# A minibinder against a Filimonas receiver domain

The target is a response regulator receiver domain-containing protein from Filimonas, possibly represented here by just one domain. Its site is a mostly helical surface where acidic side chains lie among hydrophobic ones.

Target sequence: MIRKILLADDDGDDRLIFTEVFDLLGDSKATLSVVENGLEVISFLESITEDGHLPNLIILDHNMPKMNGKQALEYLKNTHRYKNINVIIYSTYNDASFIGECEKLGAASIVVKPSSYDEYVAMVQDFLKLS

Starting binder, 91 residues: MSLLERVRRIFRILRGDPRGQMFFLKYMVERELRRRPSRSARLRREKEELLALLGRWKEEAERGELRVTEEEIERVARRAEELIEEERRER

Backbone model:
């Protein structure tokens, strides 16, 4: 069974390194799709007609234009079709208030963006285990 | 996006992590150079020389001894792009 991961992040550098680490790990049973904000998450999901093709894991950047990670998380958890998809909030900073709000909304976990190669590899390996 | 741009972006995120920077530089260049087998013995030799240089830089970074400049790194990424384009034109 192919694990399907969706990353939403407005920062091109963050998308690039995530994609490069994902490719480096070379898991033949996982795929990665990338979008740039919460509205694009919704558009991506709405383009999928069969529920079996929905992502197993959605990773949402905290700060995104148009629809931020919290807004997207709330939409996903209040939409019957998507509410059971695991959602991780992916943040540059520890904002305890925002993290608490996301946990109440049903985020599976909150992860701080890494700044080293070893941390990036470990993080993506963990995502592959959760998906 | 060009290989050079990808290198610049990755290096910004991994600022302060020269070991990680060299792992990714070698990985990204090697992946691009090995997408297709080279038809030319000269191209194969130049690719091998470039990858050997990156291997040495990676080892130096692992020992905390790396002294390459950003300019040297960019030159290598551009050289890799040139080899890729030259191989494409031979197809």
């Amino acid at each position: 069974m192919i694990r399907k991961i969706l990353l939403a992040d407005d920062d091109g550098d963050d998308r690039l390194i995530f994609t490069e680490v994902f490719d480096l790990l070379g898991d033949s049973k996982a795929t990665l799709s990338v979008v740039e904000n919460g509205l694009e998450v919704i558009s991506f999901l709405e383009s999928i007609t069969e529920d079996g093709h929905l992502p197993n894991l959605i990773i949402l950047d905290h700060n995104m234009p148009k629809m931020n990670g919290k807004q997207a998380l709330e939409y996903l958890k209040n939409t019957h079709r998507y509410k059971n998809i695991n959602v991780i909030i992916y943040s540059t900073y520890n904002d305890a208030s925002f993290i608490g709000e996301c946990e109440k909304l049903g985020a599976a976990s909150i992860v701080v963006k890494p700044s080293s190669y070893d941390e990036y590899v470990a993080m993506v390996q963990d995502f592959l285990k959760l998906s | 996006m060009s290989l050079l741009e990808r290198v610049r972006r990755i290096f910004r995120i991994l600022r302060g992590d020269p070991r990680g920077q060299m792992f990714f530089l070698k990985y990204m260049v090697e992946r691009e150079l090995r997408r297709r087998p080279s038809r030319s013995a000269r191209l194969r030799r130049e690719k091998e020389e470039l990858l050997a240089l990156l291997g040495r830089w990676k080892e130096e970074a692992e020992r905390g001894e790396l002294r390459v400049t950003e300019e040297e790194i960019e030159r290598v990424a551009r050289r890799a792009e040139e080899l890729i384009e030259e191989e494409r034109r031979e197809r």

The binder's first helix lies against target Asp13, Leu16 and Ile17, and the following loop meets target Ser116 and Tyr117. Its second helix reaches target Glu20, Val21, Asp23, Leu24, Tyr117 and Asp118. All structures and binding effects here are computed, and none has been tested experimentally. Each round modifies the running best, initially the starting binder.

## The contacts at target Asp13 and Tyr117

Round 1 changes binder Arg9 to Lys, and the design ranks worse. In the first helix, arginine forms a salt bridge with target Asp13 and rests against Leu16. Lysine yields no reliable model of the complex, suggesting that positive charge alone is not enough.

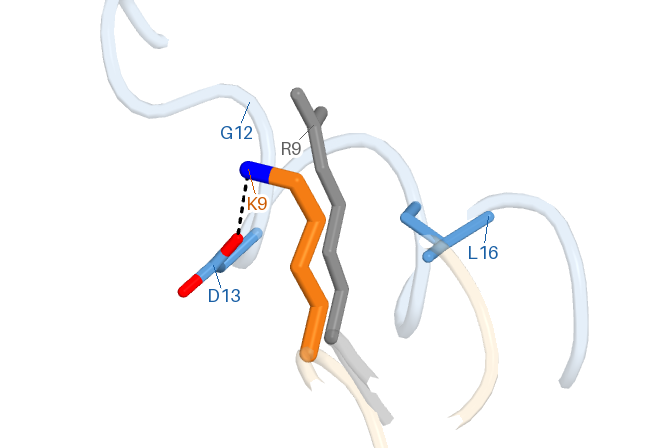
Binder Arg9 to Lys beside target Gly12, Asp13 and Leu16, with the old side chain gray, the new one orange and target residues blue. Each close-up shows one of several predicted models, with close polar atoms joined by dashes; the text counts only contacts that most of the models share.

In round 2, binder Phe23 to Ile greatly increases predicted affinity. Both side chains sit against target Tyr117 from the second helix, so the contacts alone do not explain the gain, though the smaller, branched isoleucine may fit the ring better. This design becomes the running best.

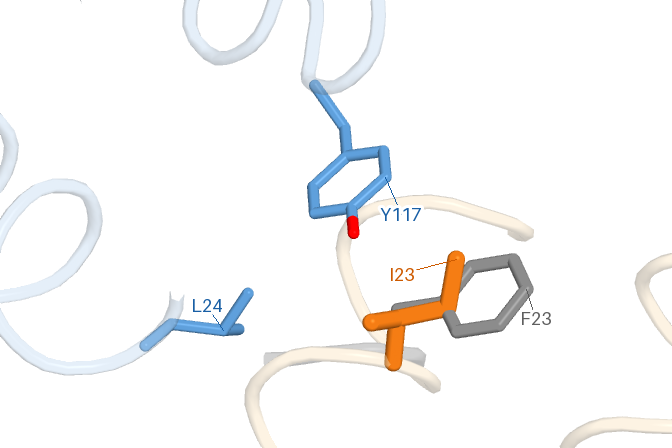
Binder Phe23 to Ile, with target Leu24 and Tyr117.

Round 3 takes binder Ile23 to Pro, which ranks far worse. The complex can no longer be modeled with confidence. Proline lacks a backbone amide hydrogen and may disturb the helix facing target Tyr117.

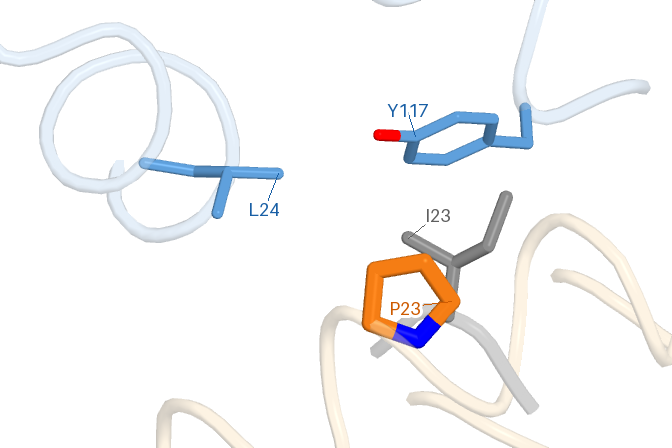
Binder Ile23 to Pro, near target Leu24 and Tyr117.

With binder Arg9 to Leu in round 4, the design is expected to be a much weaker binder. No dependable arrangement emerges. Leucine could in principle touch target Leu16, but it cannot replace arginine's salt bridge to Asp13, a likely reason for the loss.

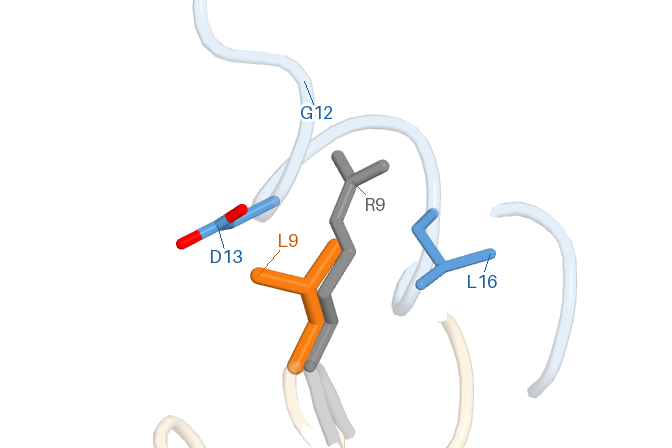
Binder Arg9 to Leu, with target Gly12, Asp13 and Leu16.

Round 5 combines binder Ile10 to Met with Arg19 to Gln, and predicted affinity decreases sharply. In the running best, Ile10 nestles against target Leu16 and Ile17, while Arg19 pairs with target Asp118. The variant's placement is uncertain, and altered packing, lost charge or both could be responsible.

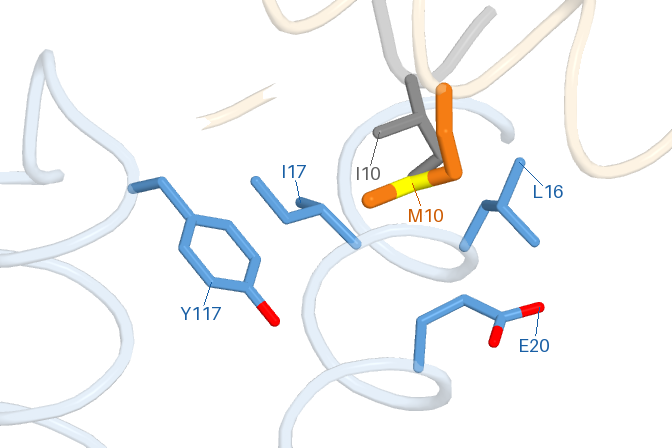
Binder Ile10 to Met, among target Leu16, Ile17, Glu20 and Tyr117.

## The second helix, facing target Tyr117 and Glu20

Binder Ile23 to Ser ranks far worse in round 6, with no trustworthy bound structure. Small, polar serine probably offers too little nonpolar surface to replace isoleucine against the ring of target Tyr117.

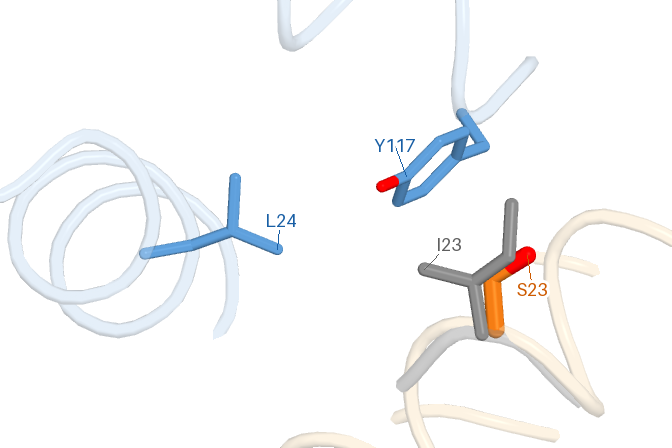
Binder Ile23 to Ser, beside target Leu24 and Tyr117.

Round 7 changes binder Ile23 to Gly, and predicted affinity decreases greatly. The binding geometry is unresolved. Glycine removes the side chain that meets target Tyr117, and its flexibility may also loosen the helix.

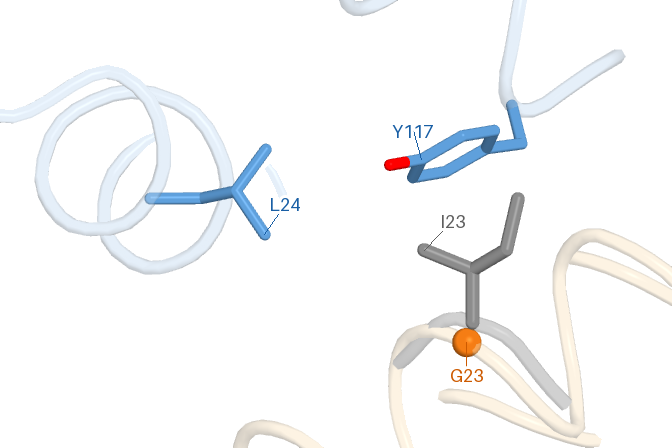
Binder Ile23 to Gly, with target Leu24 and Tyr117.

In round 8, binder Met28 to Ala is expected to give a weaker binder. Methionine lies along target Glu20, whereas alanine makes no persistent target contact. Binder Leu14 gains contact with target Tyr117, but binder Asp17 loses target Ser116, and binder Phe24 loses target Val21 and Leu24. The longer side chain may therefore help seat the surrounding interface.

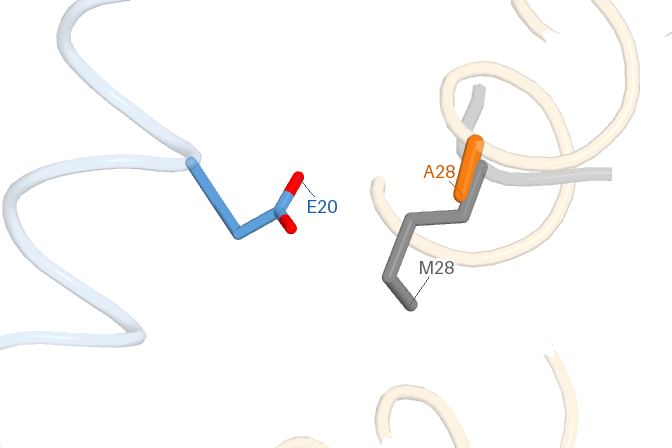
Binder Met28 to Ala, next to target Glu20.

Round 9 tries binder Ile23 to Trp, and the result ranks far worse. Modeling finds no convincing placement. The bulky indole may not fit where isoleucine meets target Tyr117, consistent with isoleucine also outranking phenylalanine.

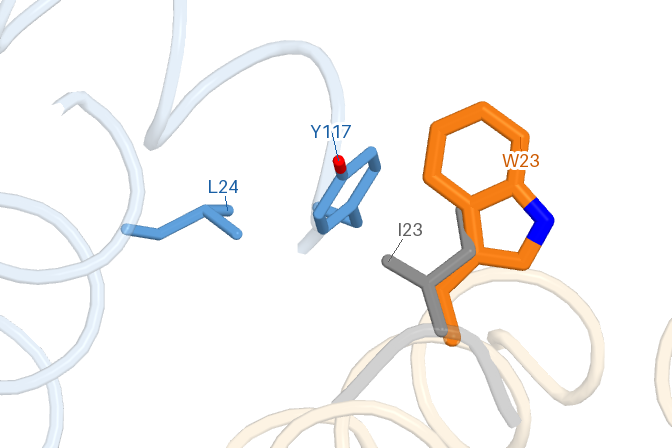
Binder Ile23 to Trp, near target Leu24 and Tyr117.

Binder Gly20 to Pro, in round 10, brings a large decrease in predicted affinity. Glycine only grazes target Tyr117, and the variant has no reliable bound model. Proline's ring might crowd this spot or alter the backbone early in the second helix.

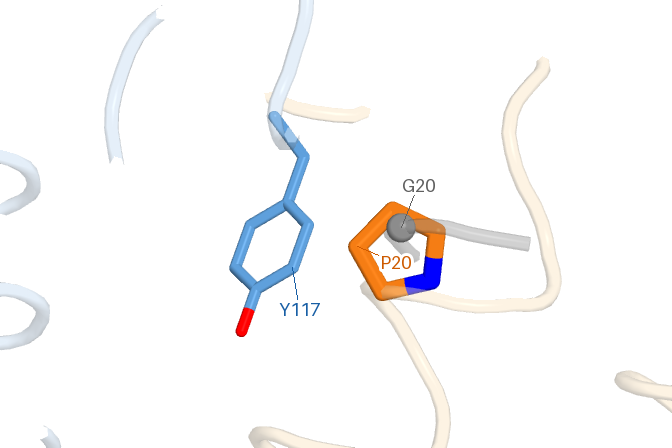
Binder Gly20 to Pro, beside target Tyr117.

Round 11 changes binder Phe24 to Trp, and a much weaker binder is expected. Phenylalanine sits among target Glu20, Val21, Leu24 and Tyr117. With tryptophan the arrangement becomes uncertain, plausibly because that space cannot take a larger ring system.

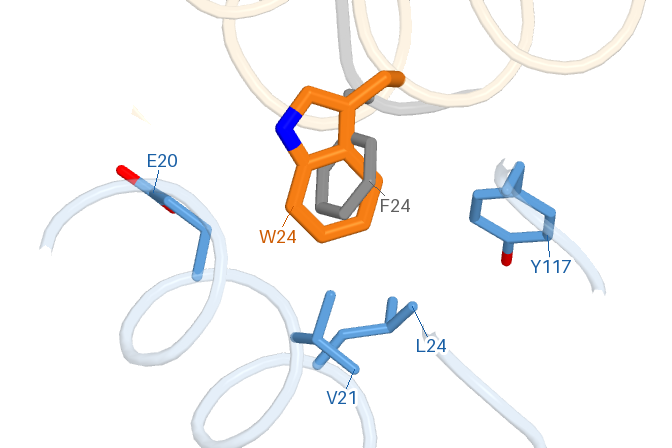
Binder Phe24 to Trp, among target Glu20, Val21, Leu24 and Tyr117.

## The connecting loop and the salt bridges

In round 12, binder Asp17 to Glu ranks worse. Either loop residue touches target Ser116 and hydrogen-bonds to the backbone of Tyr117. Elsewhere, binder Leu14 gains contact with target Tyr117, while binder Arg6 loses the salt bridge it makes to target Glu20 in the running best. The extra methylene may shift the binder, but the local contacts reveal no cause.

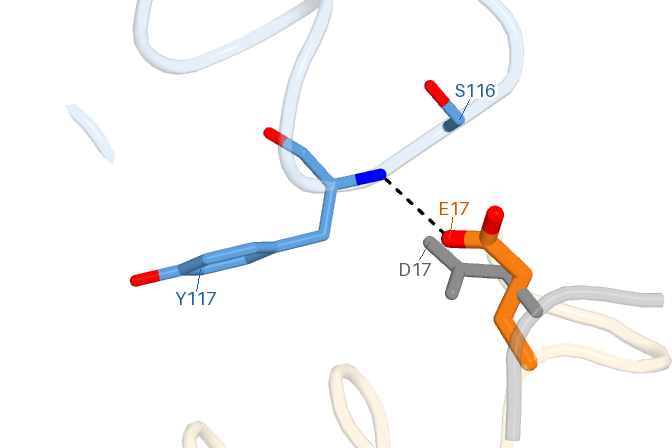
Binder Asp17 to Glu, with target Ser116 and Tyr117.

Round 13 applies binder Arg9 to Lys to the design carrying Ile23, and predicted affinity decreases. This time lysine is modeled keeping both the salt bridge to target Asp13 and the contact with Leu16. These contacts leave the loss unexplained, though arginine's broad guanidinium group may offer better hydrogen-bond geometry.

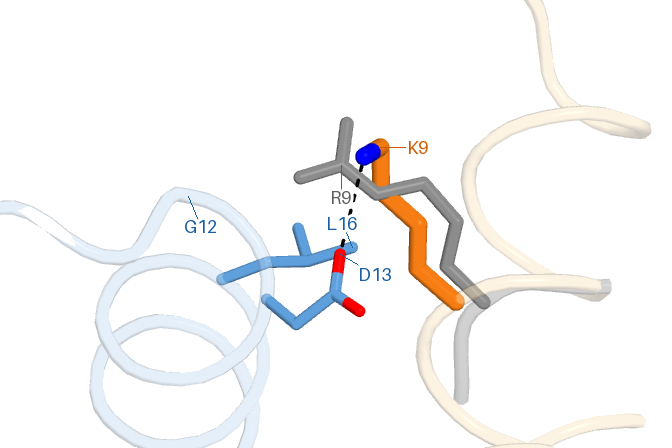
Binder Arg9 to Lys, near target Gly12, Asp13 and Leu16.

Binder Met1 to Phe and Arg31 to Asn come together in round 14, and the design ranks far worse. Met1 only brushes target Leu16, whereas Arg31 forms salt bridges with target Glu20 and Asp23. Short, neutral asparagine cannot reproduce those, but with paired replacements and no credible bound structure, neither can be singled out.

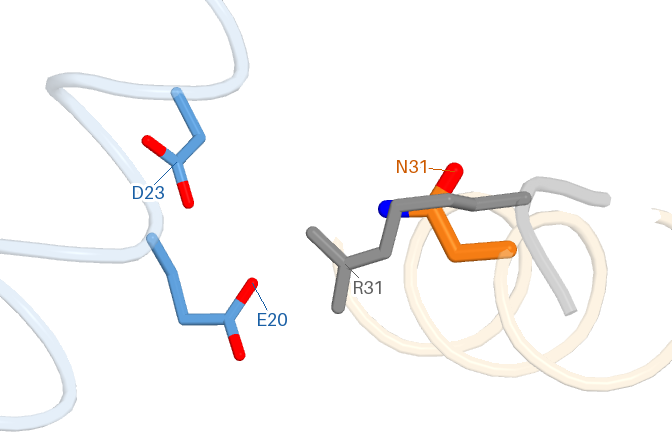
Binder Arg31 to Asn, facing target Glu20 and Asp23.

## The patch around target Val21 and Asp23, and positions outside the interface

Round 15 pairs binder Ile23 to Pro with Tyr27 to His, and the design is expected to be a weaker binder. Proline still meets target Tyr117, and histidine keeps tyrosine's hydrogen bond to target Asp23 and its packing against Asp23 and Leu24. Binder Phe24 gains contact with target Ile17, while binder Arg6 loses its bridge to target Glu20. The setback is milder than with proline alone, hinting that histidine helps in this setting.

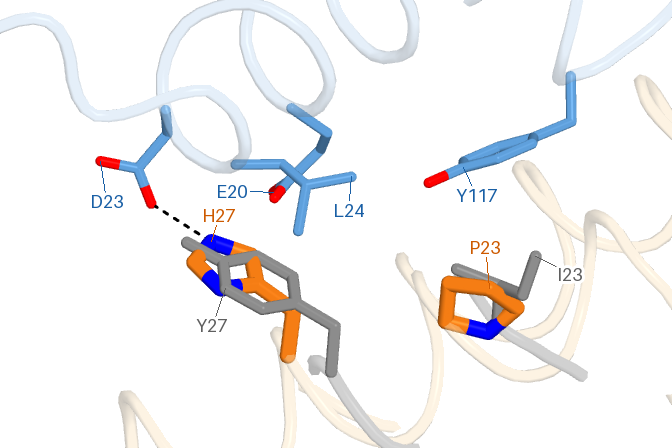
Binder Ile23 to Pro and Tyr27 to His, with target Glu20, Asp23, Leu24 and Tyr117.

In round 16, binder Phe24 to Met increases predicted affinity. Methionine retains contact with target Glu20, Val21 and Tyr117 but gives up Leu24, and the bridge from binder Arg6 to target Glu20 disappears. Those losses do not explain a gain; perhaps a flexible chain fits this space better than either aromatic side chain. Met24 joins Ile23 in the running best.

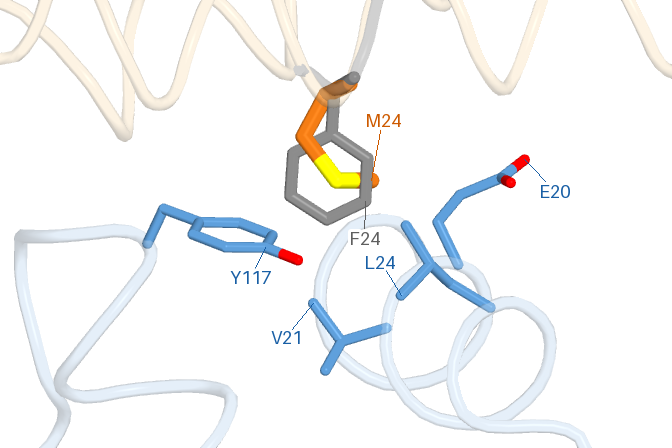
Binder Phe24 to Met, among target Glu20, Val21, Leu24 and Tyr117.

Round 17 combines binder Phe11 to Met with Tyr27 to His, and the design ranks better. Neither residue at position 11 touches the target consistently, and histidine preserves the hydrogen bond to target Asp23 and the contacts with Asp23 and Leu24. Binder Leu14 picks up target Tyr117, while binder Ile13 loses target Tyr120 and binder Asp17 loses target Ser116. Both replacements enter the running best, and their contributions cannot be separated.

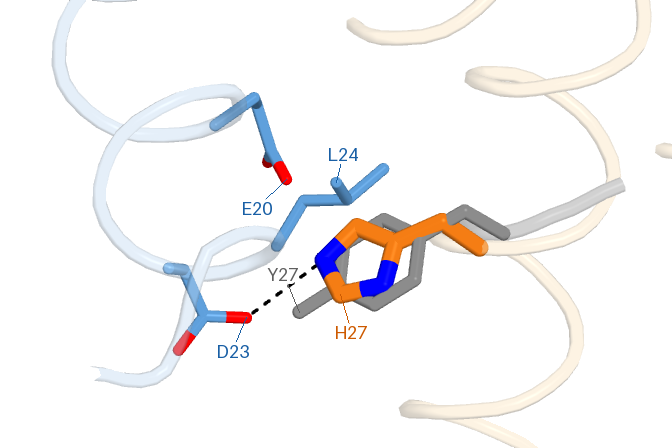
Binder Tyr27 to His, beside target Glu20, Asp23 and Leu24.

Binder Ile84 to Val, in round 18, leaves predicted affinity about the same. This fourth-helix position has no lasting target contact with either side chain. Binder Arg6 regains its bridge to target Glu20 without evident benefit, and the replacement is not kept.

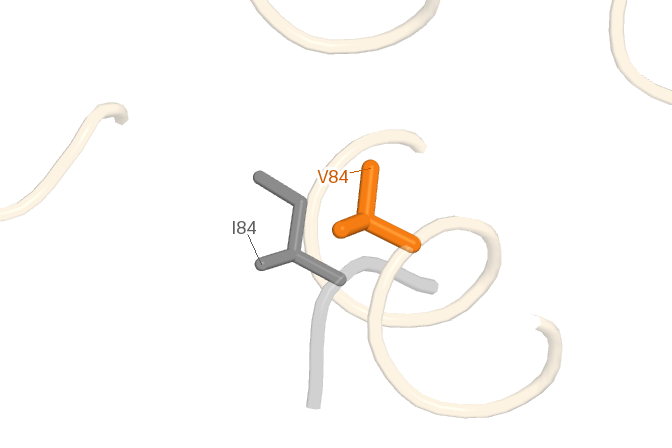
Binder Ile84 to Val, with no target residue near enough to draw.

## The whole interface

The best design overall comes from round 17 and ranks far better than the start. It carries Phe11 to Met, Phe23 to Ile, Phe24 to Met and Tyr27 to His, and its interface is modeled with confidence.

Final sequence: MSLLERVRRIMRILRGDPRGQMIMLKHMVERELRRRPSRSARLRREKEELLALLGRWKEEAERGELRVTEEEIERVARRAEELIEEERRER

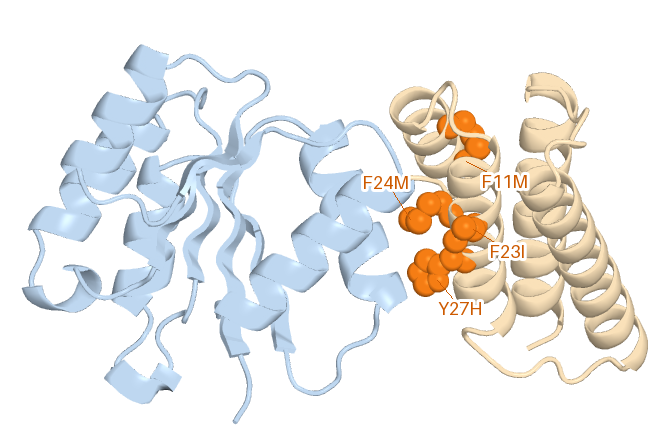
The final complex, with the target pale blue, the binder pale orange and side chains that differ from the start as orange spheres.

The predictions favor a hydrophobic center bordered by positive charges. Binder Ile10, Ile13 and Leu14 cover the region around target Ile17, with binder Arg6 against target Leu16. Binder Arg9 and Arg12 pair with target Asp13, binder Arg19 with target Asp118, and binder Arg31 with target Glu20 and Asp23. Of these, only Arg9 is varied alone, and it outranks both lysine and leucine.

Near target Tyr117, the models prefer aspartate to glutamate at binder position 17, glycine to proline at 20, and medium-sized nonpolar side chains beyond: isoleucine at 23 and methionine at 24. They also favor methionine's reach at binder position 28 over alanine's, and accommodate a hydrogen-bonding ring at 27, with histidine favored alongside Met11. The substitutions they most clearly disfavor are tryptophan at binder position 23 or 24, serine or glycine at 23, proline at 20 or 23, and uncharged leucine at 9.